The target is a CBS domain-containing protein from Thiotrichales.

Target sequence: MADVSLSVRHYMSNRLATLYERQDIREAVKVFTERNLFGGAVLDNLGNLVGILSVTDCIDVALRSGYHSGWRGTVGERMSRDVRTVDAEDSILDVAKMFMDDHYRRYPVVDDNRVVGVITRLDVLKALRTIGDSGFPV

Starting binder sequence: HETLADFLIDSLEVAGQFVGKNLEFVEIIAVLVLALVRDNVFTDDELRRIKSQARKVIALLPDTPKGRKVRRVLEAILRQ

Predicted structure:
């Protein structure tokens, strides 16, 4: 196709779990391991994004629980509330600049206040490769 | 098929083709490559090859403020 999209939607991944604050942390770990996911977006009861829970967060819980047996806590208690999102219709070039200025490894992608995917530095680089290879003027 | 190292090398090659066209595009690619080099494990040979391609892009850069900014990013790759 001669036309090349700059929209995050065309380059994002859907490999992101949807979790709720009330869920047991062990349920989240099961989903991550069974689906080979980095983590998930955490929603409140109204469907609003309120946090991110990662495999790394879960490893921390496991380490703290290792001598006492049993994993304890809810997703909401263990998640990071330090979340920055991008819109599905944002330009991939603007997201690339966000990665240059931020410490985030990835951004949840939202559309009409719903989480619809996730975008990483590698996803953005792939998009830039496609744009560069296509001859699209940048 | 393609390894991450090969992908980064090819990305730097594409960036090199844009030095005379759009240095912001070159900078963005360089910053993303640097972040990916820092966040991943590569063999000594893979890292050497990535650095070799970064040096080729450095050689193309103009001695302007924008060119020097891009140079600093690519030189950070060489220190990895």
């Amino acid at each position: 196709m001669a036309d090349v999209s700059l929209s995050v939607r065309h380059y994002m991944s859907n490999r992101l779990a949807t979790l709720y604050e009330r869920q047991d942390i062990r349920e989240a770990v099961k989903v991550f391991t069974e689906r080979n996911l980095f983590g998930g977006a955490v929603l409140d009861n109204l469907g609003n994004l309120v946090g991110i829970l990662s495999v790394t967060d879960c490893i921390d819980v496991a380490l703290r629980s290792g001598y006492h047996s049993g994993w304890r806590g809810t997703v909401g208690e263990r998640m990071s509330r330090d979340v920055r999102t991008v819109d599905a219709e944002d330009s991939i070039l603007d997201v690339a600049k966000m990665f240059m200025d931020d410490h985030y490894r990835r951004y949840p992608v939202v559309d009409d206040n719903r989480v619809v995917g996730v975008i990483t530095r590698l996803d953005v680089l792939k998009a830039l490769r496609t744009i560069g290879d296509s001859g699209f003027p940048v | 098929h393609e390894t991450l190292a090969d992908f980064l090398i090819d990305s730097l090659e594409v960036a090199g083709q844009f030095v005379g066209k759009n240095l912001e595009f070159v900078e963005i690619i360089a910053v993303l490559v640097l972040a990916l080099v820092r966040d991943n494990v590569f063999t000594d040979d893979e890292l050497r090859r990535i650095k070799s391609q970064a040096r080729k892009v450095i050689a193309l850069l103009p001695d302007t403020p924008k060119g020097r900014k891009v140079r600093r990013v690519l030189e950070a790759i060489l220190r990895q």

All structures and binding outcomes here are computed by a model, and none has been measured.

## Mutant 1: D39N

D39N comes out far behind the starting design in the prediction. Asp39, on the binder's second helix, forms a salt bridge with target Arg121. Asparagine keeps the shape but drops the charge, which may explain the loss, though the model cannot place this mutant reliably. The starting design remains the current lead.

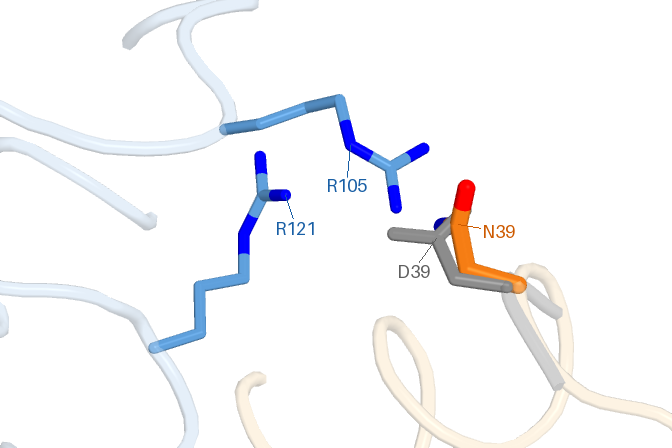
D39N laid onto the earlier pose, with the old side chain in gray, the new one in orange, and target Arg105 and Arg121 in blue. In every panel, a dashed line is a polar contact in that particular model; the text goes by what most predictions agree on, which may be fewer bonds.

## Mutant 2: I29L+D39G

I29L+D39G is much less likely to bind, by the model. In the current lead, Ile29 rests against target Leu125 and Leu128. Leucine branches differently, while glycine at 39 removes the acid and tends to loosen a helix. No dependable pose emerges, and either mutation could be responsible.

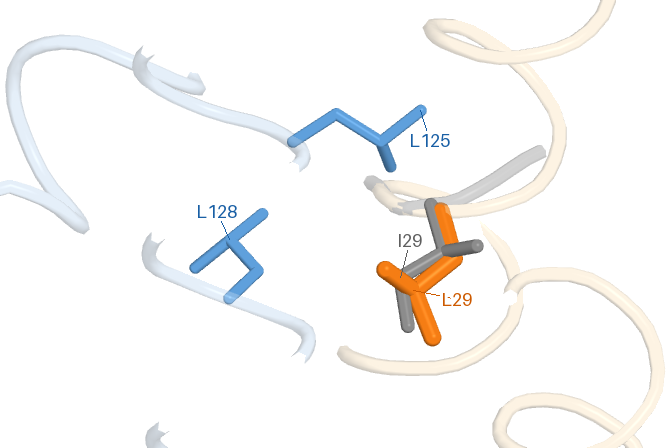
I29L beside target Leu125 and Leu128.

## Mutant 3: E27W

E27W is computed to be strongly unfavorable. The binder's Glu27 lies against target Met100. Tryptophan might seem a natural partner for methionine, but its large double ring may not fit here. The mutant's placement is too uncertain to confirm this.

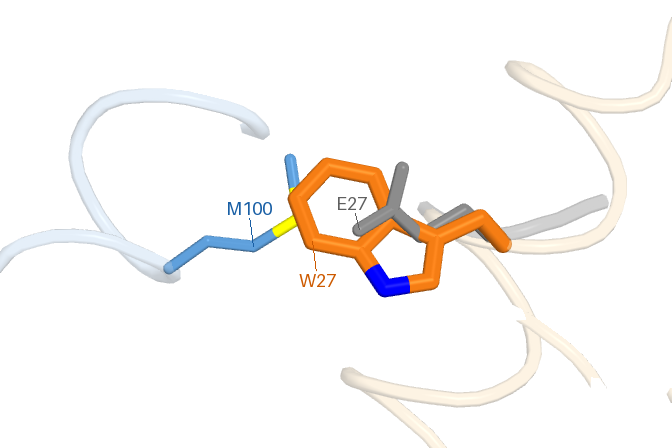
E27W next to target Met100.

## Mutant 4: D10S

D10S comes out ahead in the prediction and becomes the current lead. Asp10, on the binder's first helix, only grazes target Arg129, whereas serine hydrogen-bonds to it. A well-placed hydroxyl may be worth more than a poorly placed charge. The gain comes even though binder Asp39 loses its salt bridge to target Arg121, so that bridge alone may not explain D39N.

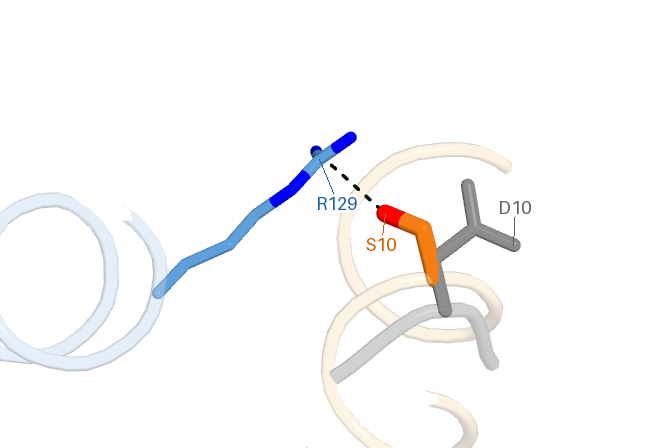
D10S with target Arg129.

## Mutant 5: F7R+L32E

With F7R+L32E, the design is expected to be a far weaker binder. Binder Phe7 normally covers target Leu122, Leu125, Lys126 and Arg129, and binder Leu32 meets target Arg121, Val124 and Leu125. The model finds no convincing arrangement for the mutant. Putting charges on this largely hydrophobic patch is probably costly, though the two effects cannot be separated.

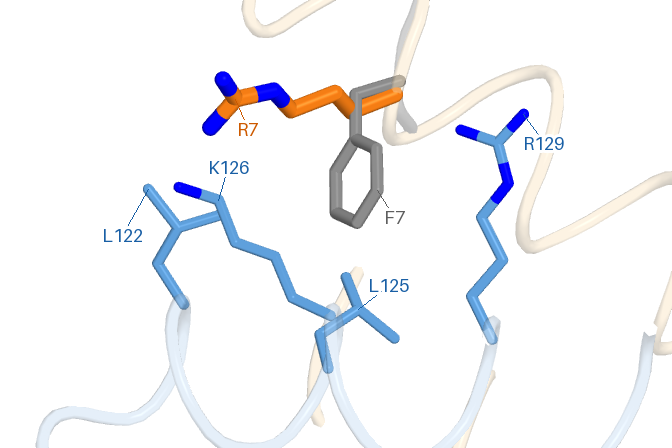
F7R laid onto the earlier pose, among target Leu122, Leu125, Lys126 and Arg129.

## Mutant 6: F7D+L32A

F7D+L32A falls behind the current lead in the prediction. Binder Asp7 gains salt bridges to target Lys126 and Arg129, but the ring's packing is gone, and Ala32 hardly reaches target Leu125. Binder Ser10 also loses its hydrogen bond. The new charge pairs apparently fail to repay these combined losses.

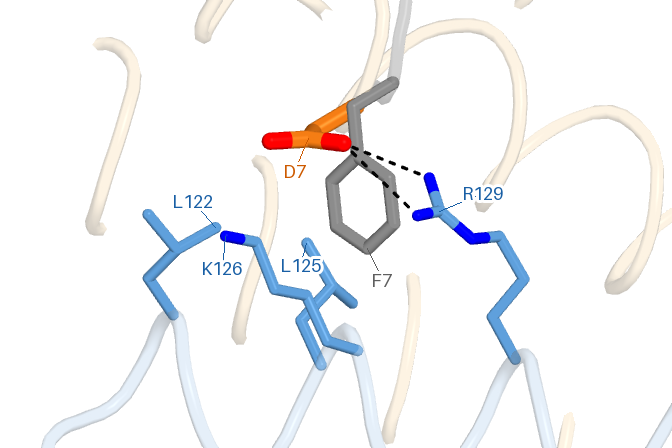
F7D facing target Leu122, Leu125, Lys126 and Arg129.

## Mutant 7: L32V

By the model, L32V is less likely to bind. The shorter valine still touches target Arg121 and Leu125 but no longer reaches Val124. Neighboring contacts shift and binder Asp39 regains its salt bridge, without rescuing the mutant. This single mutation suggests that leucine's reach matters at position 32.

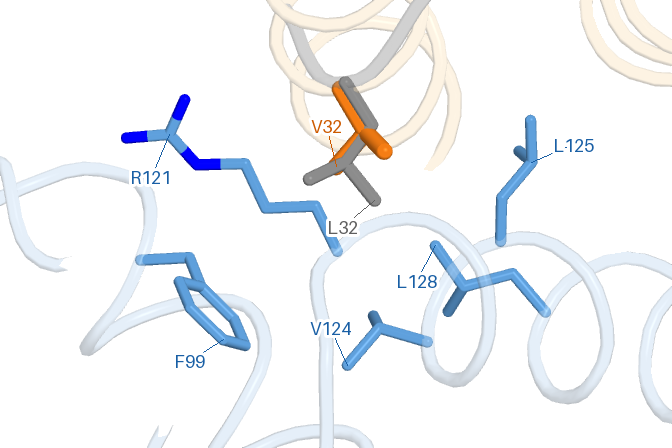
L32V amid target Phe99, Arg121, Val124, Leu125 and Leu128.

## Mutant 8: L4R+F18Y

L4R+F18Y is computed to be favorable, and both mutations join D10S in the current lead. Binder Arg4 settles against target Leu122, which Leu4 only brushed. Tyr18 keeps the ring's contacts with target Gly132 and Val138 and adds hydrogen bonds to the target backbone at Gly132 and Phe136. Arginine's length, tyrosine's hydroxyl or both could account for the gain.

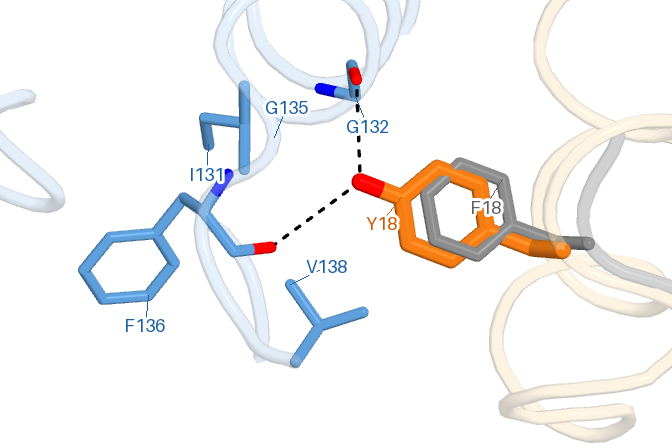
F18Y with target Ile131, Gly132, Gly135, Phe136 and Val138.

## Mutant 9: E2D

E2D is expected to give a weaker binder. Either acid at this binder loop position forms a salt bridge with target Arg129, so the contacts do not explain the drop. Perhaps the longer glutamate reaches its partner with less strain.

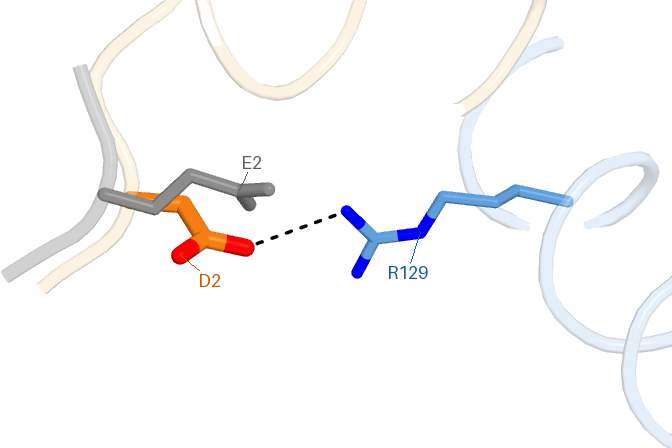
E2D near target Arg129.

## Mutant 10: F7W+S11D

The prediction puts F7W+S11D behind the current lead. Binder Trp7 keeps most of phenylalanine's partners but loses target Leu125. Binder Asp11 still touches that leucine and adds packing and a backbone hydrogen bond with target Arg129. The bulkier ring may sit poorly, or the acid may be costly beside a hydrophobic side chain.

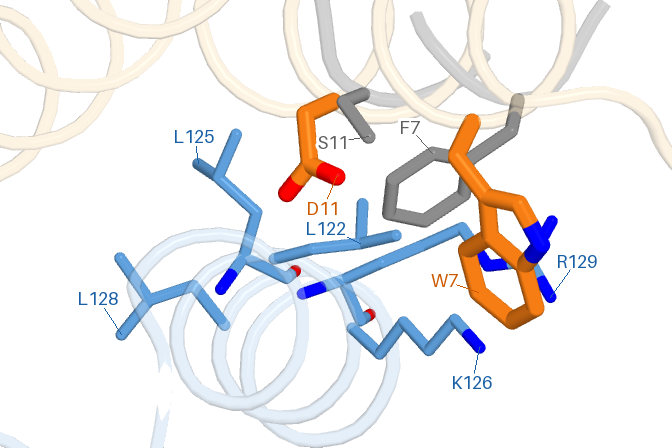
F7W+S11D with target Leu122, Leu125, Lys126, Leu128 and Arg129.

## Mutant 11: F7V

F7V is more likely to bind, by the model, and is carried into the current lead. Valine gives up target Arg129 while keeping Leu122, Leu125 and Lys126. Binder Leu8 and Val33 now reach target Leu125, and binder Leu36 reaches target Arg121. The smaller hydrophobic side chain may let both helices sit more snugly, outweighing the loss of Tyr18's hydrogen bond to target Phe136.

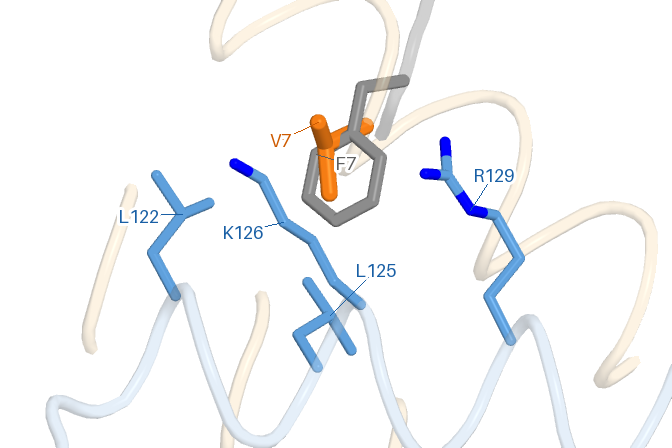
F7V against target Leu122, Leu125, Lys126 and Arg129.

## Mutant 12: L8F

L8F comes out about level in the prediction and is not kept. Phenylalanine touches target Leu125 as leucine does, while binder Val7 loses target Leu122 and binder Ile29 loses target Leu125. The extra bulk seems to rearrange the packing without improving it.

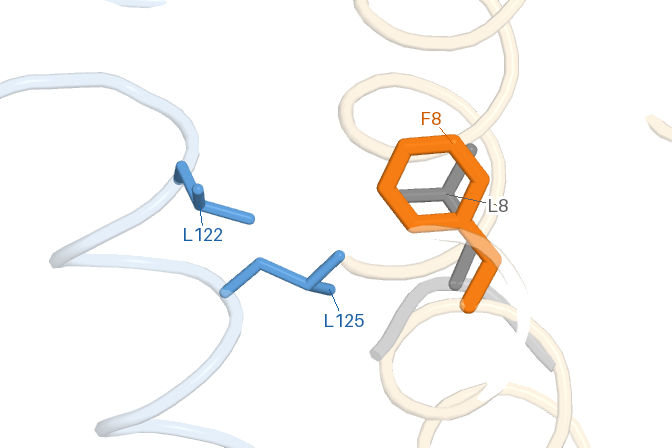
L8F beside target Leu122 and Leu125.

## Mutant 13: Y18W

Y18W is computed to be roughly neutral, so Tyr18 stays. Tryptophan also hydrogen-bonds to the backbone of target Gly132, and its wider ring extends to Gly135. Elsewhere, binder Glu27 loses contact with target Met100. The ring NH plausibly stands in for tyrosine's hydroxyl.

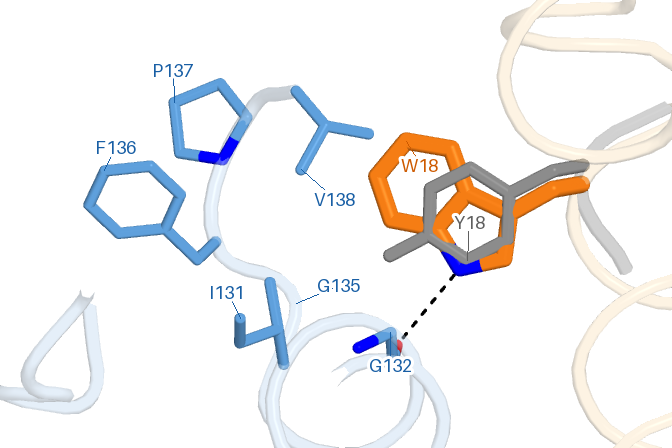
Y18W with target Ile131, Gly132, Gly135, Phe136, Pro137 and Val138.

## Mutant 14: Y18K

Y18K is about as likely to bind as the current lead, by the model, and is not adopted. Lysine retains the hydrogen bond to target Gly132 but loses Val138, and binder Glu27 and Ile28 slip away from target Met100 and Lys97, respectively. Since tyrosine, tryptophan and lysine fare alike, a donor that reaches the backbone may matter more than a ring.

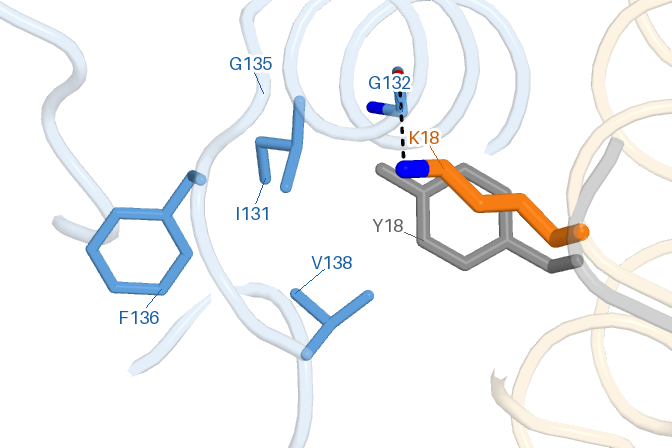
Y18K with target Ile131, Gly132, Gly135, Phe136 and Val138.

## Mutant 15: N22A+D39E

N22A+D39E leaves the prediction essentially unchanged, and the current lead stands. In the binder's loop, alanine gives up Asn22's hydrogen bond to the backbone of target Val138 and most of its packing. Glu39 forms a salt bridge with target Arg121, whereas Asp39 in the current lead only skims target Arg105. A loss and a gain may cancel, or both may be small.

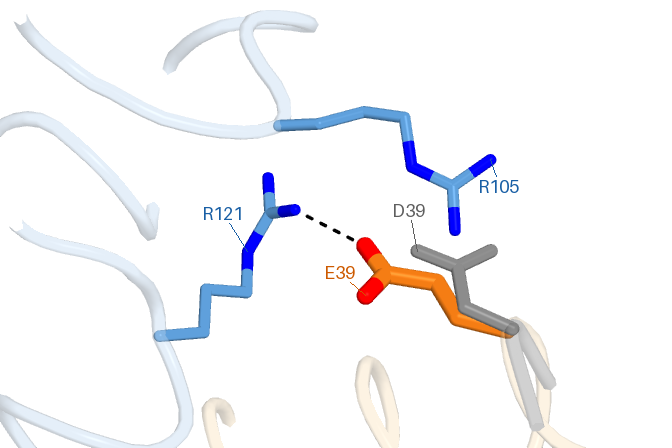
D39E near target Arg105 and Arg121.

## Mutant 16: E27Y

E27Y is expected to bind about as well as the current lead and is not retained. Tyrosine lies against target Met100 as glutamate does, while binder Glu24 loses its salt bridge to target Lys97. Position 27 thus accepts a neutral ring, suggesting that tryptophan's problem is its size or shape.

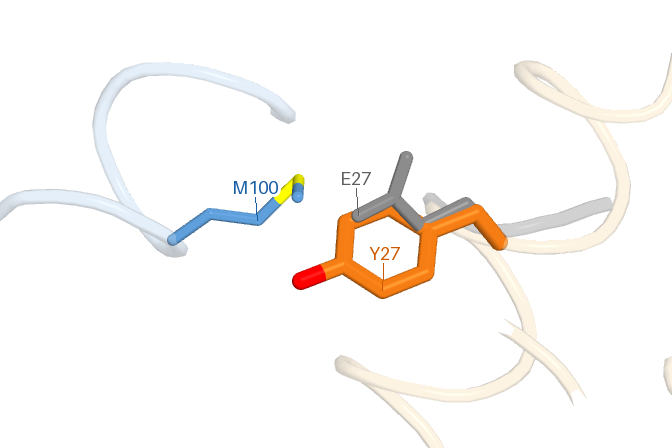
E27Y next to target Met100.

## What the target wants

The best design overall is mutant 11, which carries L4R+F7V+D10S+F18Y and comes out far ahead of the start in the prediction.

Final binder sequence: HETRADVLISSLEVAGQYVGKNLEFVEIIAVLVLALVRDNVFTDDELRRIKSQARKVIALLPDTPKGRKVRRVLEAILRQ

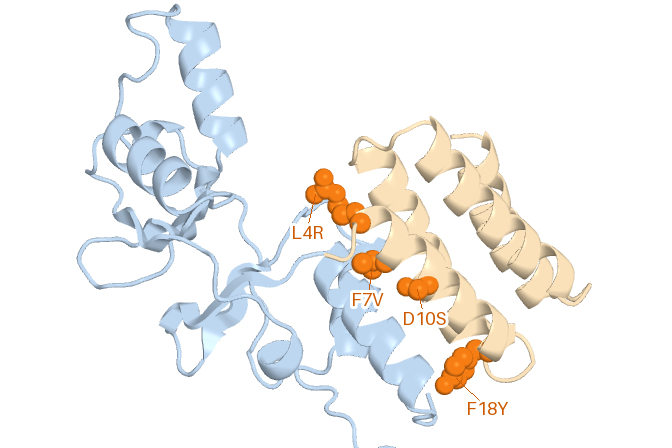
The whole final complex, with the target in pale blue, the binder in pale orange and side chains that differ from the start as orange spheres.

The predictions favor a closely fitted hydrophobic face over target Leu122, Val124, Leu125 and Leu128. The binder supplies it with Val7 and Leu8 on its first helix and Phe25, Ile29, Leu32, Val33 and Leu36 on its second. Fit appears to count for more than bulk, since valine is preferred to phenylalanine at 7 but leucine to valine at 32. Alongside, binder Glu27, Ile28 and Val31 cover target Met100.

Around this core, the model favors polar groups of suitable reach, with Glu2 and Ser10 engaging target Arg129. It also favors Arg4 together with a hydrogen-bond donor at 18 for the backbone of target Gly132, although their separate contributions are unknown. At 39 it favors an acid, even though the salt bridge to target Arg121 comes and goes.

The predictions argue against asparagine at 39, tryptophan at 27, and shorter side chains at 2 or 32. Charges at 7, 11 or 32, tryptophan at 7 and glycine at 39 also look risky, though each appears only alongside another mutation.